Single substitutions in a nanobody modelled against a PqqD family chaperone

The target was a PqqD family peptide modification chaperone from Micromonospora, and the sequence used may represent one domain of the protein. The binder was a 112-residue nanobody (VHH), numbered sequentially along its chain rather than by an antibody convention.

Target sequence: MTTLNDDTILIRGLDVTARRGEAAVEFTESAKDGILLETLMGRYVLDSDAVVPWLLVDGRRTVGQVLDGVAEQSGRPLEEVRQPTYELFRQLQEFGLLTEATPADIAVLTRP

Starting nanobody: EVQLVESGGGLVQAGGSLRLSCVASGISLDGRQNAWYRQPPGNERDWVATILRFLTHDADSVKGRFTVSRDNAKNTLYLQMNSLEPEDTATYYCWDKALNIWGQGTLVTVSS

In silico complex, binder last:
């Protein structure tokens, strides 16, 4: 069970391959405006509303910083994007598409 | 009374396409976890595809040929089936996870 809050740093799952645009549509047309994610466990399509939050998760930003970015890029108030973004991240964690960064993960990403 | 009603099944040639519909009454489908299942003749009911608020996930057996979608204005779940094969012959059911309710099913027959 993960405790998700604004201080959490998420990373993309180790075996996740992401494709967009024509590269994604070659595999499935439903990925046209979203992102095709492929893992050893399955194939997932994120819809267009999930694209920005997914792209902002980089193992360096906290969830709070991702939320700020989502609000900025969408032009929507933070309070409007908070709940849907948390719902998205919980769903992505459930499928192993995102995981909480470990201290070791963070150390690697922040090395000089 | 909550009901799910499938339609759009029928006879189609291999390589063809069909779109199935599942109209809901008594609940709004917006944001819910819904899925399509299929039951080939004489076999168990198999999962086909799932839709959540932000993502879809499909079974390896359909290999990206099927697209689940939802039109909230029409309160309707869809399954677009392309490149149909004889092994896709089955009764197709829509399902709502939270209520654990099923539709009556719609028969799809794919001939070679």

The site on the target comprised a strand running from Gly42 to Leu46, neighbouring loop residues including Ser30, Met41 and Asp47, and a helical surface that included Asp49, Pro84, Glu87, Leu88, Gln91, Leu92, Glu94 and Phe95. The starting nanobody approached it mainly through CDR2, from Leu52 to His57.

All structures and outcomes were computed rather than measured, with binding judged by a score assigned to the modelled interface. Each design carried one substitution in the nanobody and was compared with the parent, meaning the best design up to that point.

Design 1. Leu55Tyr, in CDR2, was far inferior to the starting nanobody by the score. Leu55 had rested against target Tyr44, Leu46 and Phe95, whereas the tyrosine variant could not be placed on the target with confidence. No new contacts could therefore be read, but a polar hydroxyl may have been hard to accommodate among these largely hydrophobic side chains. Leucine was retained.

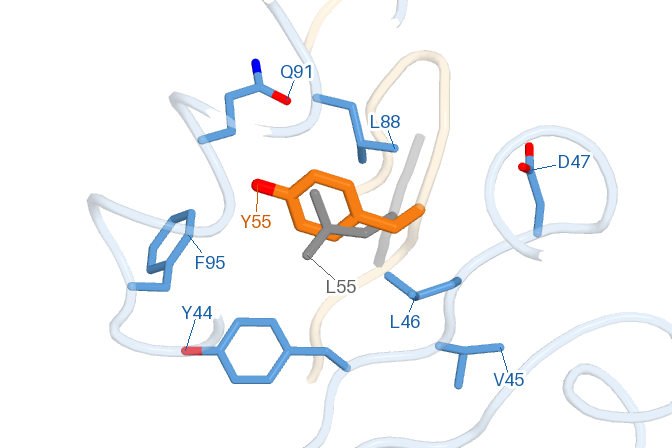
Leu55Tyr near target Tyr44, Leu46 and Phe95, with the old side chain in gray, the new one in orange and target residues in blue. Dashes in these pictures mark polar contacts in a single prediction; only those that persist from model to model count as bonds in the text.

Design 2. Thr56Leu, at the next CDR2 position, gave weaker predicted binding and was not kept. Thr56 had formed a main-chain hydrogen bond with Val45 in the target strand. Leucine preserved this bond and added side-chain packing against Val45, so the contacts did not account for the decline. Threonine, being β-branched, favors an extended backbone and may have been better suited to pairing with a strand.

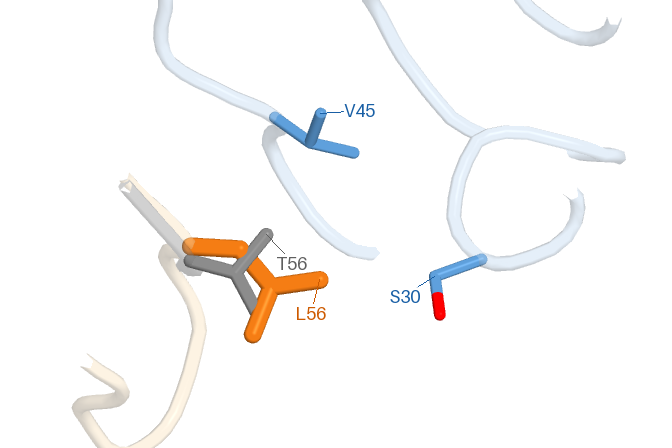
Thr56Leu with target Ser30 and Val45.

Design 3. With Phe54Thr, also in CDR2, predicted binding was much weaker. The Phe54 ring had lain against target Asp49, Pro84, Glu87 and Leu88, while its backbone hydrogen-bonded to that of Asp47. The variant yielded no reliable bound arrangement, probably because a small polar side chain could not cover the same surface. The parent was unchanged.

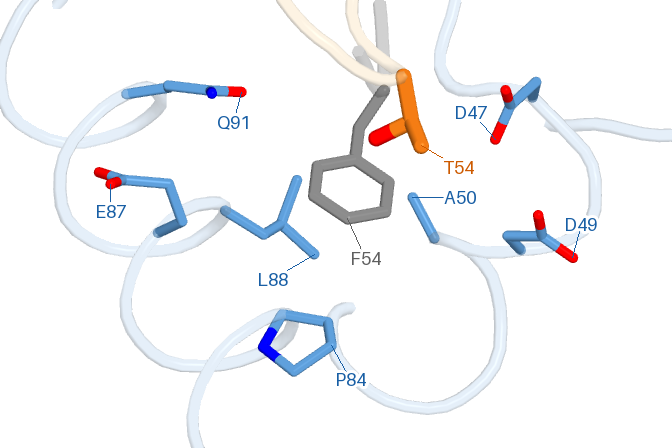
Phe54Thr among target Asp47, Asp49, Pro84, Glu87 and Leu88.

Design 4. Thr56Glu was inferior by the score and was discarded. Glutamate kept the main-chain bond to target Val45, packed against that residue and gained a hydrogen bond to target Ser30. Elsewhere, binder Arg53 lost its packing against target Glu87. As with leucine, additional contacts at position 56 brought no net benefit, consistent with backbone geometry mattering more here than side-chain reach.

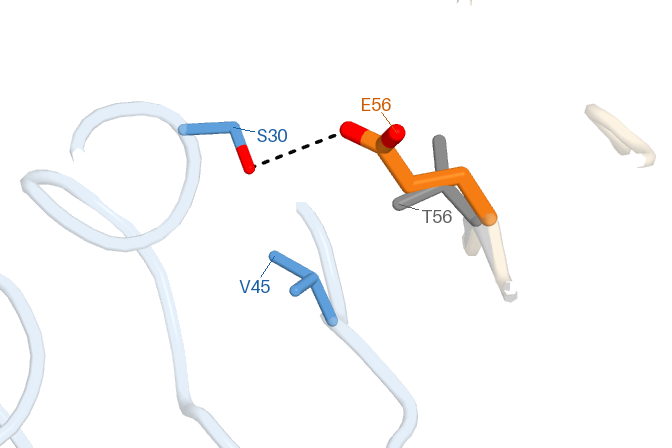
Thr56Glu beside target Ser30 and Val45.

Design 5. Leu55Phe was superior by the score and became the parent. Phenylalanine maintained the contacts with target Tyr44, Leu46 and Phe95 and extended them to Gln91 and Leu92. Further along the binder, His57 gained a hydrogen bond to target Tyr44 and Asp58 formed a main-chain bond with target Arg43, although Arg53 no longer packed against Glu87. The ring appeared to fill the hydrophobic pocket between strand and helix more completely. Because tyrosine differs from phenylalanine only by its hydroxyl, that group was the likely liability in design 1.

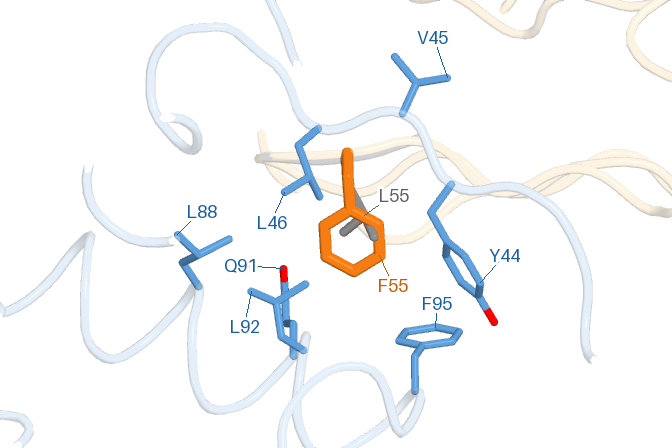
Leu55Phe with target Tyr44, Leu46, Gln91, Leu92 and Phe95.

Design 6. Predicted binding was weaker with the CDR2 substitution Arg53Asn, and arginine was retained. The salt bridge from Arg53 to target Glu87 gave way to a hydrogen bond from the asparagine amide. A short, neutral donor could thus still reach the carboxylate, but apparently did not make up for the missing positive charge.

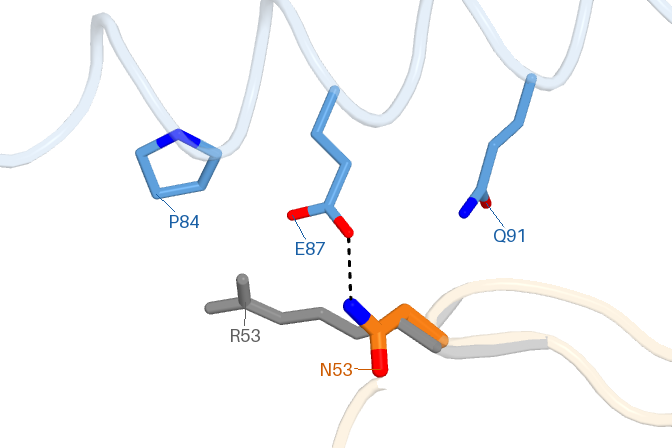
Arg53Asn near target Pro84, Glu87 and Gln91.

Design 7. Gln33Arg, in CDR1, gave stronger predicted binding and was carried forward alongside Phe55. Glutamine had only grazed target Phe95, whereas arginine lay against that ring and formed a salt bridge with target Glu94. Binder Lys97 lost its own salt bridge to Glu94, so the acid effectively changed partners. In CDR2, Arg53 regained its packing against Glu87, Phe55 reached Leu88 and His57 came against Phe95. The advantage probably reflected a long side chain that offered both charge and packing, together with a closer fit of the adjacent loop.

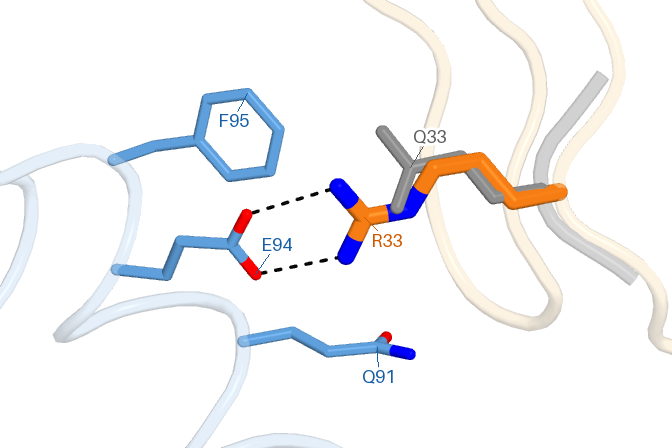
Gln33Arg with target Gln91, Glu94 and Phe95.

Design 8. Asn34Leu, at the following CDR1 position, was essentially equivalent to the parent by the score. Neither asparagine nor leucine made a persistent contact with the target, which plausibly explained why exchanging a polar side chain for a hydrophobic one had so little effect. Asn34 was left in place.

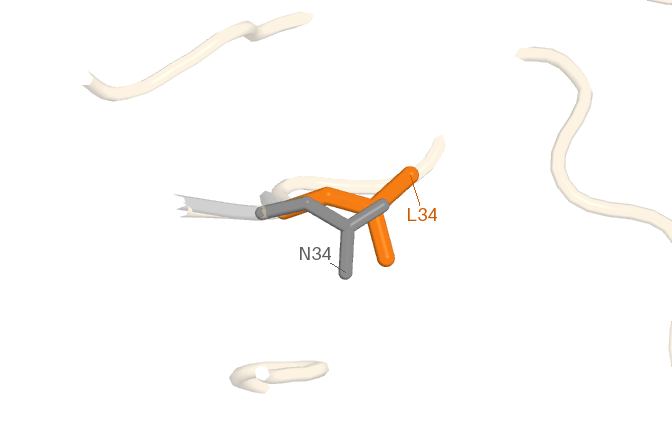
Asn34Leu, with no target residue close enough to be drawn.

Design 9. Phe54Glu proved far inferior by the score and was not adopted. In the parent, Phe54 contacted target Asp49, Pro84 and Leu88 and made its main-chain bond to Asp47. No dependable docking geometry emerged for the variant. Glutamate removed the aromatic surface and would have brought a negative charge close to target Asp47, Asp49 and Glu87, and either effect could have contributed.

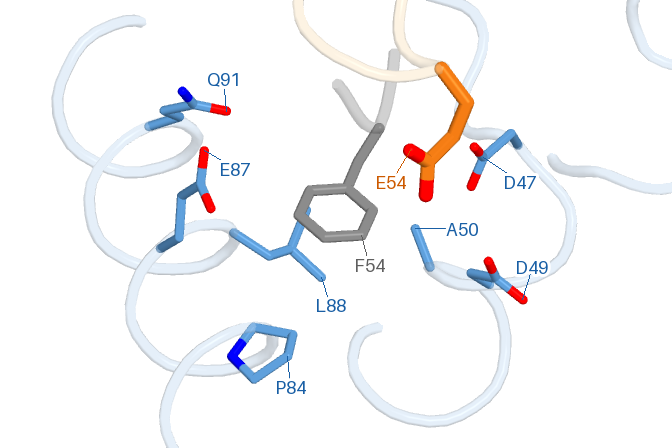
Phe54Glu, laid onto the parent's pose, among target Asp47, Asp49, Pro84, Glu87 and Leu88.

Design 10. For Phe54Gly, predicted binding was much weaker, and the parent stood. Again the complex could not be modelled with confidence. Glycine could in principle still bond to the backbone of target Asp47, but had no side chain to set against Pro84 and Leu88. Since threonine, glutamate and glycine all behaved alike, loss of the large hydrophobic ring was the simplest common explanation.

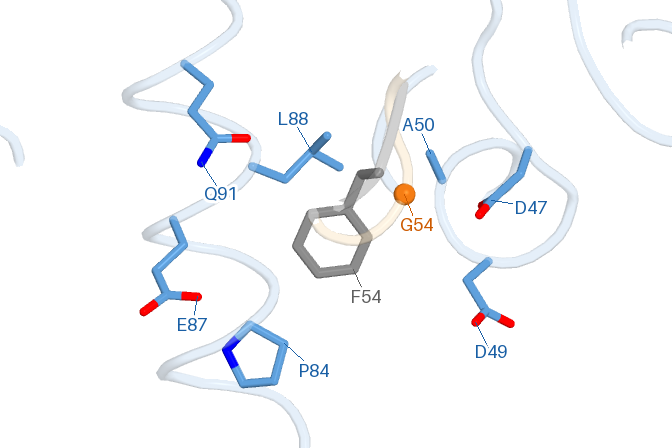
Phe54Gly with target Asp47, Asp49, Pro84, Glu87 and Leu88.

Design 11. Thr56Met led to weaker predicted binding and was set aside. Methionine retained the main-chain bond to target Val45 and added packing against it. However, binder Arg53 lost its packing against Glu87, Phe55 withdrew from Leu88, and His57 lost its hydrogen bond to Tyr44. Leucine, glutamate and methionine are all longer than threonine and lack its β-branch, suggesting that a compact, strand-favoring residue held this segment in better position.

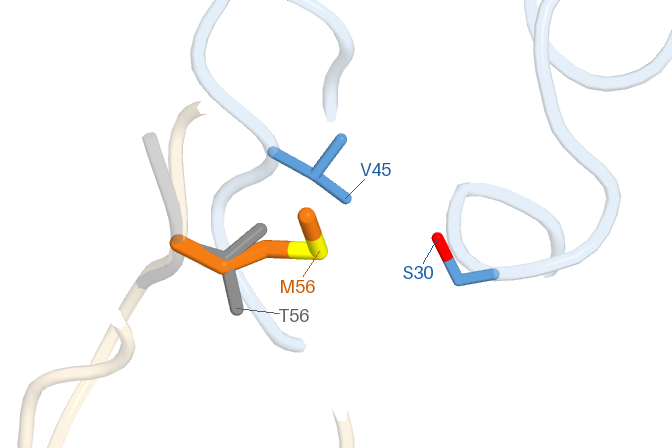
Thr56Met next to target Ser30 and Val45.

Design 12. Arg53Leu was far inferior by the score, and arginine was kept. Leucine still lay against target Glu87 but could not form the salt bridge. Binder Phe54 gained packing against target Asp47, which evidently did not compensate. A nonpolar side chain beside the carboxylate probably left that charge partly shielded from water and without a partner.

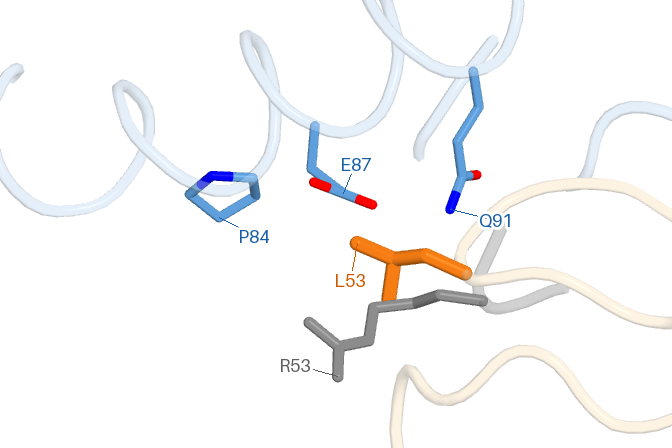
Arg53Leu near target Pro84, Glu87 and Gln91.

Design 13. Phe55Met left predicted binding about the same, and phenylalanine remained in the parent. Methionine contacted target Leu46, Gln91 and Phe95 but gave up Tyr44, Leu88 and Leu92, and binder Arg33 ceased to pack against Phe95. The contacts did not explain why these losses were tolerated. The flexible, nonpolar side chain may have adapted well to the pocket, and an aromatic ring was apparently not required.

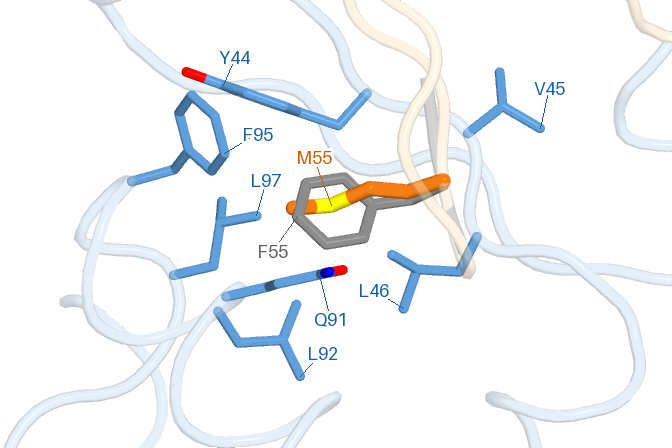
Phe55Met with target Tyr44, Leu46, Gln91, Leu92 and Phe95.

Design 14. Phe55Leu, which restored the starting residue in the presence of Arg33, was inferior by the score and was not kept. Leucine touched target Tyr44, Leu46, Gln91 and Phe95 but did not reach Leu88 or Leu92. Binder Arg33 and His57 both lost their packing against Phe95, and Asp58 lost its main-chain bond to target Arg43. That bond had appeared with phenylalanine in design 5 and was not lost with methionine. Residue 55 may therefore have mattered partly through how it seated its neighbours, with the shorter, branched leucine doing so less well.

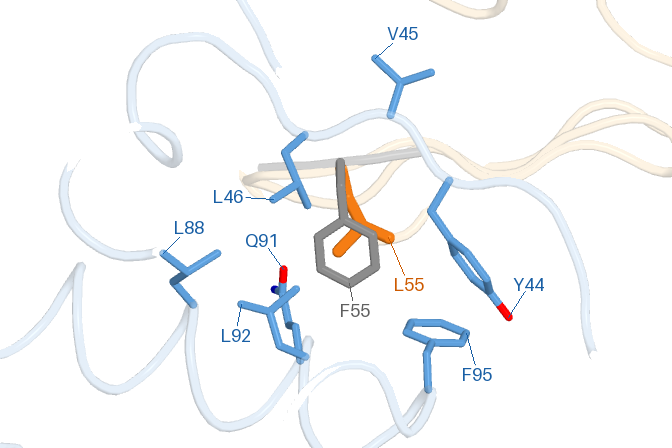
Phe55Leu among target Tyr44, Leu46, Leu88, Gln91, Leu92 and Phe95.

Design 15. His57Gln, in CDR2, resulted in weaker predicted binding, so histidine was retained. Glutamine reproduced the hydrogen bond to target Tyr44 and the packing against Tyr44 and Phe95, but lacked the bond that histidine made to the backbone of target Met41. The rigid imidazole ring probably oriented its polar atoms toward both partners more effectively than a flexible amide could.

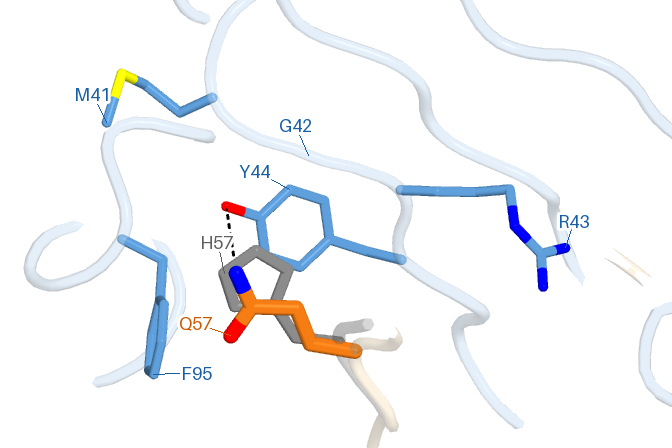
His57Gln with target Met41, Tyr44 and Phe95.

Design 16. With Arg53Ile, predicted binding was much weaker than that of the parent, which was kept. Like leucine, isoleucine packed against target Glu87 without replacing the salt bridge. The series suggested a graded preference at this position: a charged partner for the glutamate ranked first, a neutral hydrogen-bond donor next, and nonpolar side chains last.

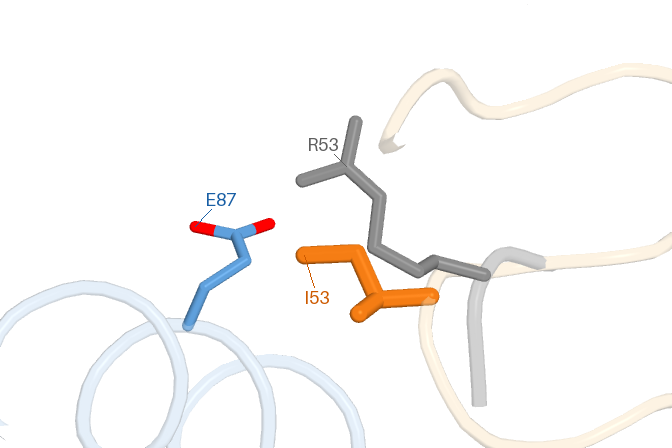
Arg53Ile beside target Glu87.

The best design overall was design 7, which differed from the starting nanobody by Gln33Arg/Leu55Phe. It was far superior to the start by the score, although its interface was predicted with only moderate confidence.

Final nanobody: EVQLVESGGGLVQAGGSLRLSCVASGISLDGRRNAWYRQPPGNERDWVATILRFFTHDADSVKGRFTVSRDNAKNTLYLQMNSLEPEDTATYYCWDKALNIWGQGTLVTVSS

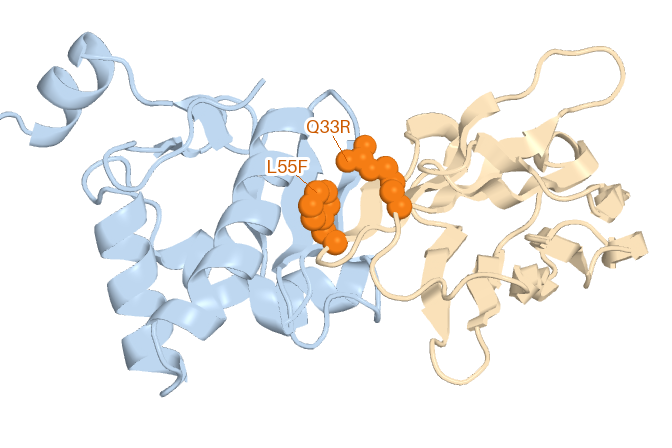
The whole final complex, with the target in pale blue, the binder in pale orange and the side chains that differ from the start as orange spheres.

Taken together, the predictions favored a binder that paired its CDR2 backbone with the target strand and the adjoining loop, through binder residues 54, 56 and 58 opposite Asp47, Val45 and Arg43. Hydrophobic anchors accompanied this pairing: phenylalanine at 54 against target Pro84 and Leu88, and phenylalanine or methionine at 55 in the pocket bordered by Leu46, Gln91 and Phe95. Binder Leu52 also lay against Gln91 and Phe95 but was not varied. Arginines at 53 and 33 were favored as partners for the helical acids Glu87 and Glu94, with compact threonine at 56 and histidine at 57 to hydrogen-bond with target Tyr44 and the Met41 backbone. The predictions disfavored small or acidic residues at 54, tyrosine and to a lesser degree leucine at 55, longer side chains at 56, glutamine at 57, and uncharged residues at 53, especially nonpolar ones.